# Designing a nanobody against a MarR family regulator

The target is a MarR family transcriptional regulator from Chloroflexota.

Target sequence: MARKSQEERLERIYETVEQNPGKKPGFLARLLGLERSEVTRALPALEERGLFVSEDEKGGLWPFSKRT

Starting nanobody, numbered sequentially along the chain: QVQLQESGGGLVQPGGSLRLSCAASGDVSSIKAMGWYRQSPGKQRELVATINSSGNTNHVYSVKGRFTISRENAKNAWYLQMNSLKPEDTGVYYCHARLTILEHSWGQGTQVTVSS

Predicted complex (target, then binder):
């Protein structure tokens, strides 16, 4: 149960990055009803699953590599 | 698991158009999101556009108004319509399917070259 709930949250966070590329963690957290720290702490767990999230110069989050 | 095959790449002059296709097979009904990414020589793979299972799309700024991601449900196919192509759009284009955070797949890529 705890493991499934954690994976569901990770999926919601990753999908939100996919749909809002270049947005900052605080913006994404507000969309999700989460704290900013819950978004940022999820990023290593997503990376362990091969779902990389990169950060641009302004702190915006992108799936895999940032846009340049 | 899902297998992806891109097609539709090629050589085109600046200002031209191409339509990329991504055909999916396997557990297609479990796909939650599809995306197109591109990789130029010497650079990392970068996002171009995404579409989720509800049909919501996002396009990065550099392609907005020129490229359109879409899905044809009856054929389990996704497309990237690329208009007004520029030399900087040159690269290998990959489709990406996400089923869960534990299961996602890449296609093998299709080359797009924009050159006069």

Every structure here is computed, and every effect comes from comparing predicted interfaces rather than from measurement.

## CDR3 and CDR1

What happens with T100S in the nanobody's CDR3, where threonine only grazes the target's E11? The mutation is predicted to be harmless, and the starting design remains the template, the best so far on which each step builds. Serine grazes E11 too, so the missing methyl group seems to matter little. Elsewhere, the binder's R98 gains a salt bridge to E11.

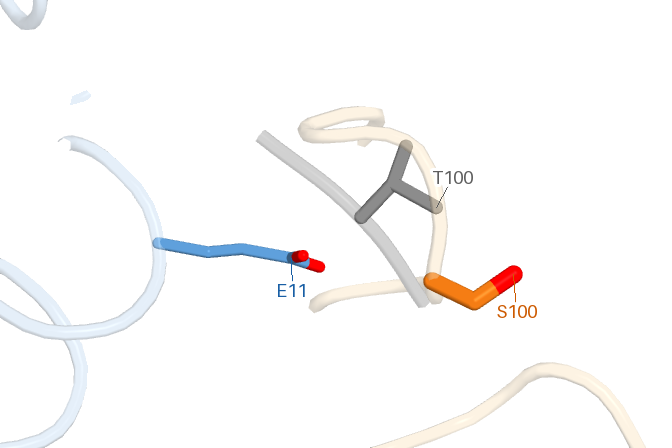
T100S beside the target's E11, with the old side chain in gray, the new one in orange and target residues in blue. Each close-up shows one of several predicted models, with close polar atoms joined by dashes; the text follows the consensus of the predictions, so the two can differ.

How does H96W fare, at a CDR3 histidine resting against the target's F64? It scores far below the template. No reliable binding mode emerges, perhaps because the larger ring lacks room.

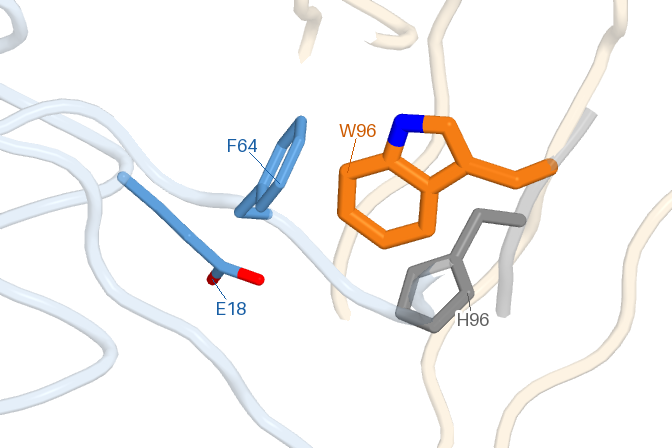
H96W with the target's E18 and F64.

What does K32Y do in CDR1, where lysine forms a salt bridge with the target's E11? It is predicted to impair binding severely. The model cannot place this variant with confidence, and losing a positive charge beside an acidic helix is a plausible cause.

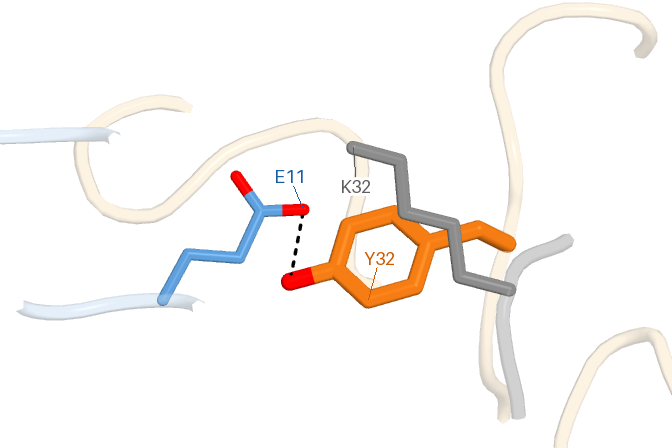
K32Y with the target's E11.

And K32P, which replaces the same salt-bridging lysine with proline? This is a much poorer predicted binder, also without a dependable placement. Like tyrosine, proline cannot pair with the charge on E11, and it may distort the loop too.

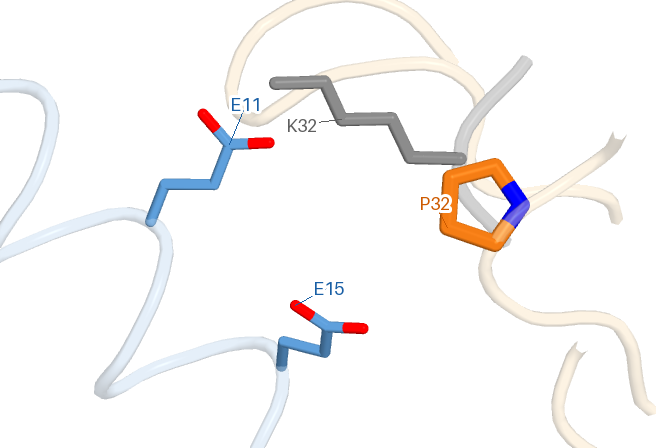
K32P with the target's E11 and E15.

What about L99R and I101Y together in CDR3? L99 only brushes the target's E11, while I101 nestles among E7, L10, E11, R49 and L51 and hydrogen-bonds to E11 through its backbone. The pair is predicted to be harmful. R99 finds no stable partner, while Y101 hydrogen-bonds to E7 and lies against L10, E11, Y14, L46 and L51. The nanobody shifts, and its T50 and H104 lose hydrogen bonds to the target's backbone. Tyrosine may be too bulky, but this step cannot separate the two mutations.

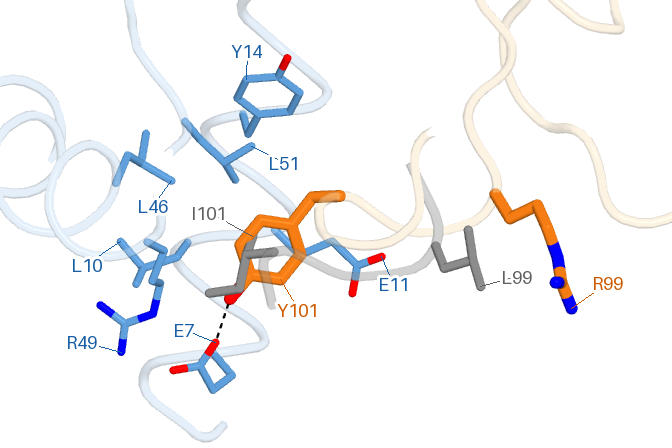
I101Y and L99R with target residues including E7, L10, E11, Y14, L46 and L51.

How does the design respond to I51Q with H104V? I51 in CDR2 hardly reaches the target's Q19, whereas H104 in CDR3 hydrogen-bonds to the backbone of R49 and leans on G50 and L51. The variant scores far below the template, and its position on the target is uncertain. Valine's side chain cannot make that hydrogen bond, though glutamine could also disturb the nanobody's fold.

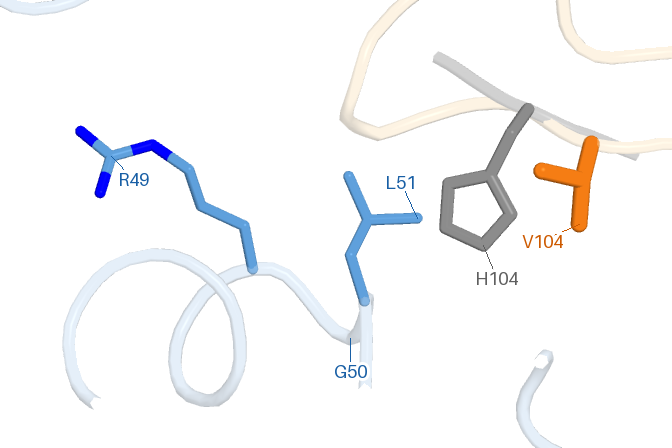
H104V with the target's R49, G50 and L51.

What does L99F do alone, at the leucine that skims the target's E11? It is predicted to impair binding. Phenylalanine makes no lasting target contact, and the binder's N52 loses touch with Q19. The contacts offer little explanation, so the effect may act through the shape of CDR3.

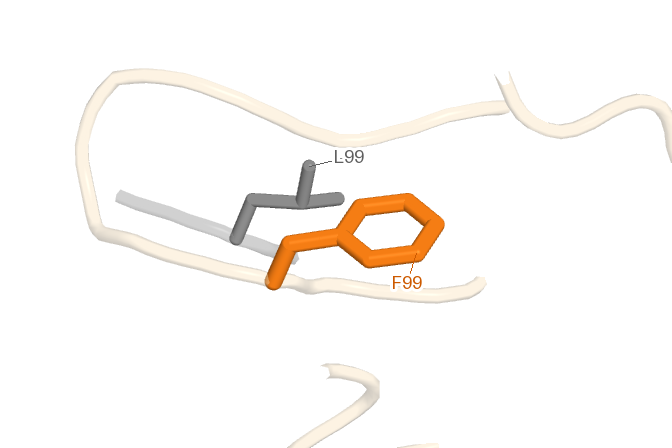
L99F, with no target residue close enough to be drawn.

What follows from R98S, at a CDR3 arginine that lies against the target's Y14 and E18 and forms a salt bridge with E18? The mutation is predicted to be very harmful. No trustworthy complex results, probably because serine has neither the reach nor the charge for those contacts.

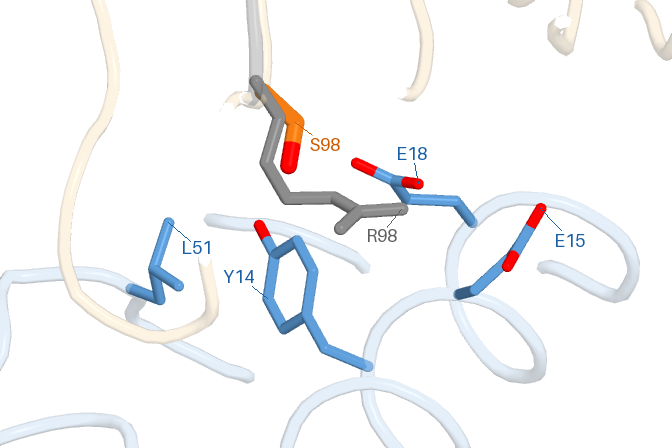
R98S laid onto the template's pose, with the target's Y14, E15, E18 and L51.

## CDR2 and the tip of CDR3

What is the effect of N58I in CDR2, where asparagine hydrogen-bonds to the backbone of the target's Q19 and touches P21? It is predicted to improve binding and joins the template. Isoleucine packs against both Q19 and P21. The binder's T50 trades its hydrogen bond to the E18 backbone for simple contact, and N52 loses its packing on Q19. A nonpolar fit against the proline ring seems to outweigh the lost hydrogen bonds.

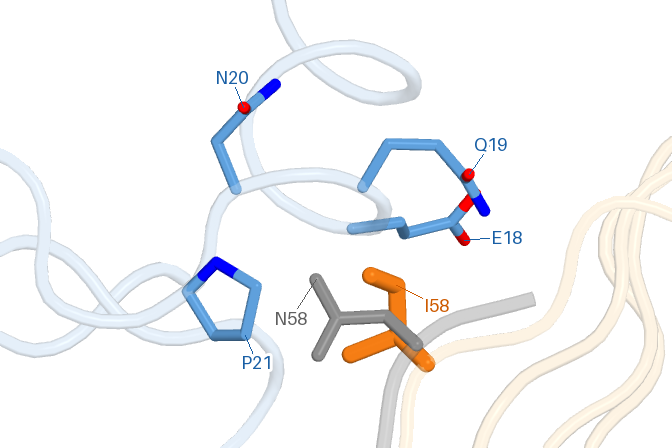
N58I with the target's E18, Q19, N20 and P21.

How do I101V and L102D fare together in CDR3? In the current template's model, both residues make backbone hydrogen bonds to the target's E11, and L102 is the one lying among E7, L10, E11, R49 and L51. The pair gives a better predicted binder, and both mutations are carried forward. V101 keeps its backbone bond and settles among L10, E11, L46, R49 and L51. D102 forms a salt bridge with R49, despite the like charge of nearby E7. Valine may suit the greasy pocket and aspartate its charged rim, but neither mutation is tested alone.

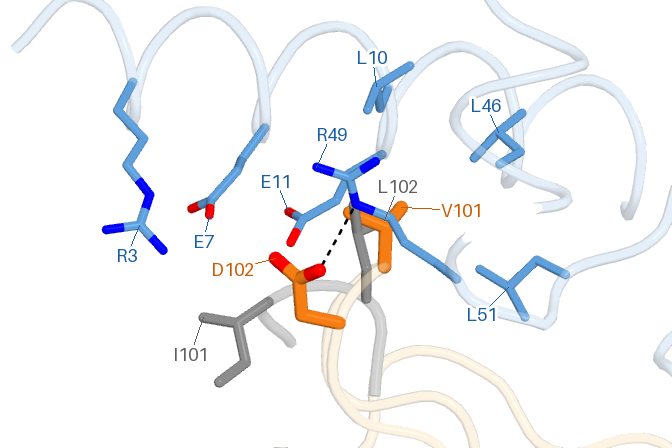
L102D and I101V with target residues including E7, L10, E11, L46, R49 and L51.

What happens with L99G, now that this leucine has no consistent contact with the target? The variant scores far below the template. Glycine only grazes E11, so contacts do not account for the drop. Since phenylalanine also fares poorly, leucine may be the right size to brace CDR3.

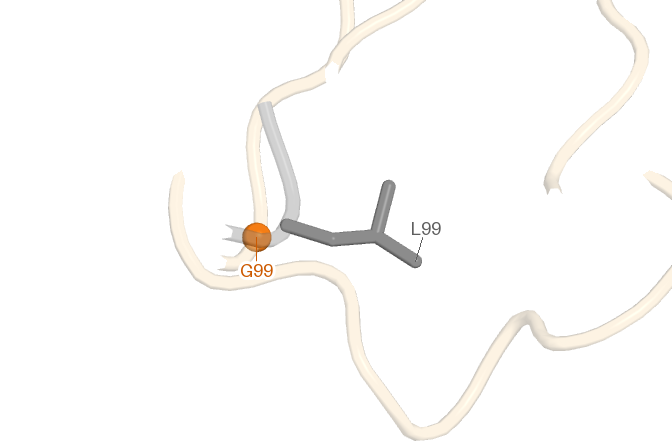
L99G, with no target residue near enough to be shown.

What does N52F do in CDR2, where asparagine currently hydrogen-bonds to the target's E15 and touches Q19? It is predicted to be helpful and enters the template. The ring lies against E18 and Q19, and the binder's R98 regains packing on E18 that it lost when positions 101 and 102 changed. The carbon stems of these polar target side chains probably offer a surface that a flat ring can cover.

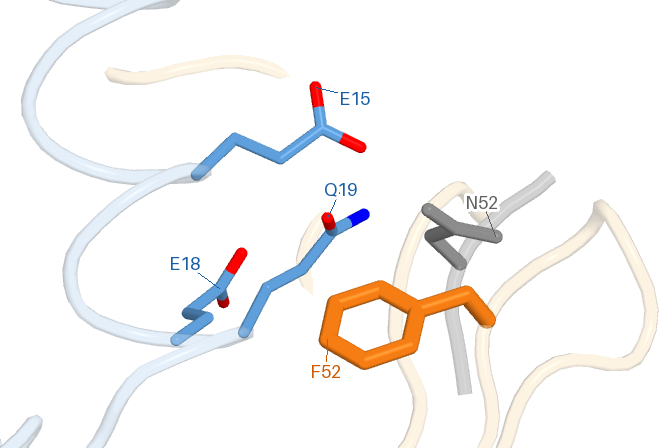
N52F with the target's E15, E18 and Q19.

## Facing the helix from E11 to Q19

How about T100D, at the CDR3 threonine that just reaches the target's E11? It is predicted to impair binding greatly. The model finds no convincing arrangement. Neutral serine is tolerated here, so repulsion between aspartate and E11 is a likely reason.

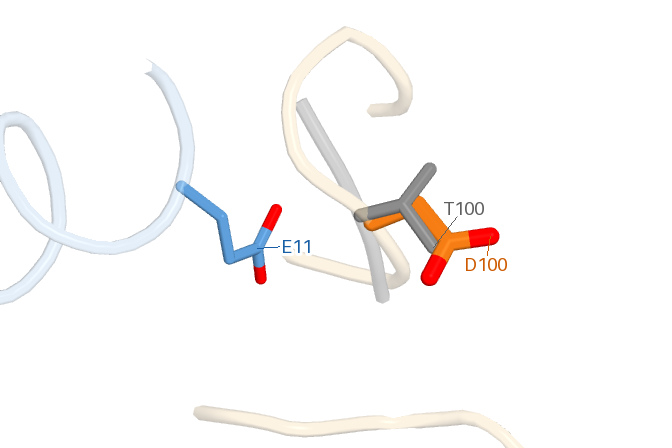
T100D laid onto the template's pose, with the target's E11.

What comes of combining K32G and R98K? The binder's K32 now only brushes the target's E11, while R98 forms salt bridges with E11 and E18 and rests on Y14 and E18. The result is a far poorer predicted binder, with no reliable placement. Lysine keeps the charge but may not span both glutamates as arginine does. Glycine could also be responsible, since it removes a charge and may loosen CDR1.

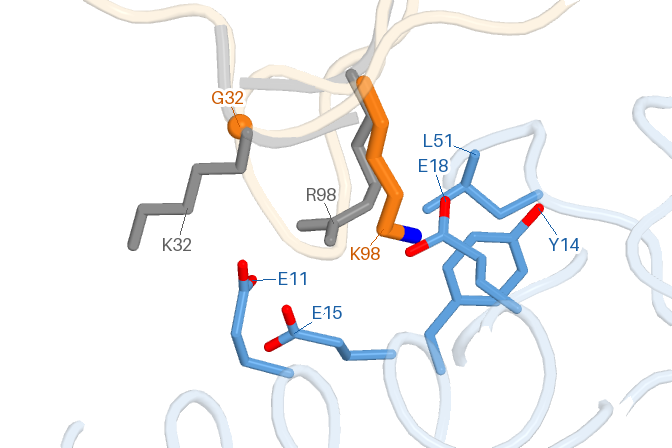
R98K and K32G laid onto the template's pose, with target residues including E11, Y14 and E18.

What does F52A do, at the CDR2 ring covering the target's E18 and Q19? It is predicted to be strongly harmful. Alanine scarcely reaches Q19, and a restored salt bridge from the binder's K32 to E11 does not compensate. This suggests that the ring's broad surface matters.

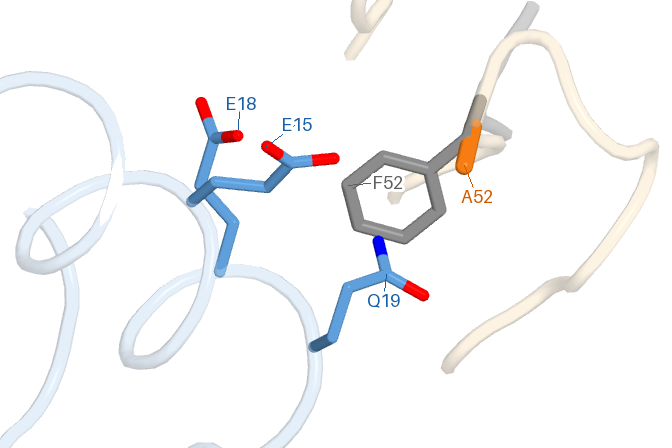
F52A with the target's E15, E18 and Q19.

And F52E with L99M, replacing the ring on the target's E18 and Q19 and the leucine at the fringe of E11? The pair scores far below the template and cannot be docked with confidence. Glutamate would bring negative charge close to E15 and E18, but position 99 is sensitive too, so either mutation could be the cause.

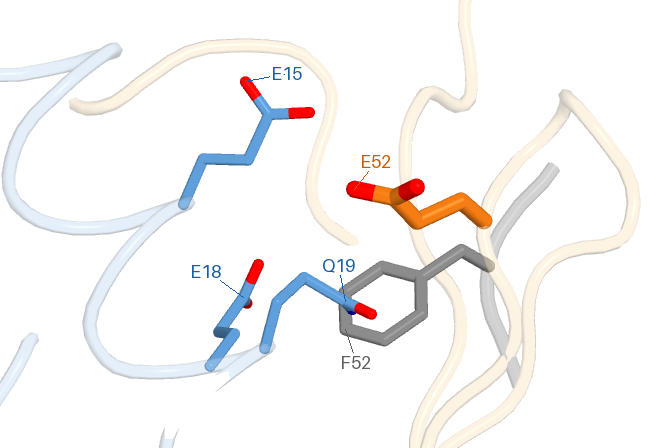
F52E with the target's E15, E18 and Q19.

## What this target wants from a binder

The best design carries N52F, N58I, I101V and L102D. It is a far better predicted binder than the start, and its interface is modelled with confidence.

Final sequence: QVQLQESGGGLVQPGGSLRLSCAASGDVSSIKAMGWYRQSPGKQRELVATIFSSGNTIHVYSVKGRFTISRENAKNAWYLQMNSLKPEDTGVYYCHARLTVDEHSWGQGTQVTVSS

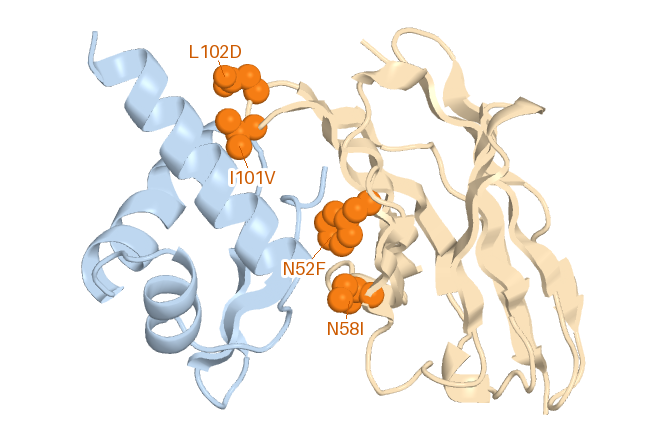
The final complex, with the target in pale blue, the binder in pale orange and the side chains that differ from the start as orange spheres.

The predictions favor arginine at binder position 98, bridging the target's E11 and E18 and resting on Y14. In CDR2 they favor nonpolar cover: an aromatic ring at 52 over E18 and Q19, and isoleucine at 58 against Q19 and P21. At the CDR3 tip, they favor a compact hydrophobic residue at 101 among L10, L46 and L51, together with an acid at 102 facing R49.

The binder's H104 holds the target's R49 backbone, while framework residue Y37 rests on F64 and L47 on P21 and P63. These are best kept, though none is tested alone. The predictions also favor retaining the binder's K32, H96 and L99, and a small neutral residue at 100. They argue against acids facing the target's E11, E15 and E18, added bulk at 96 or 99, and stripping back the side chains at 52, 98 or 99.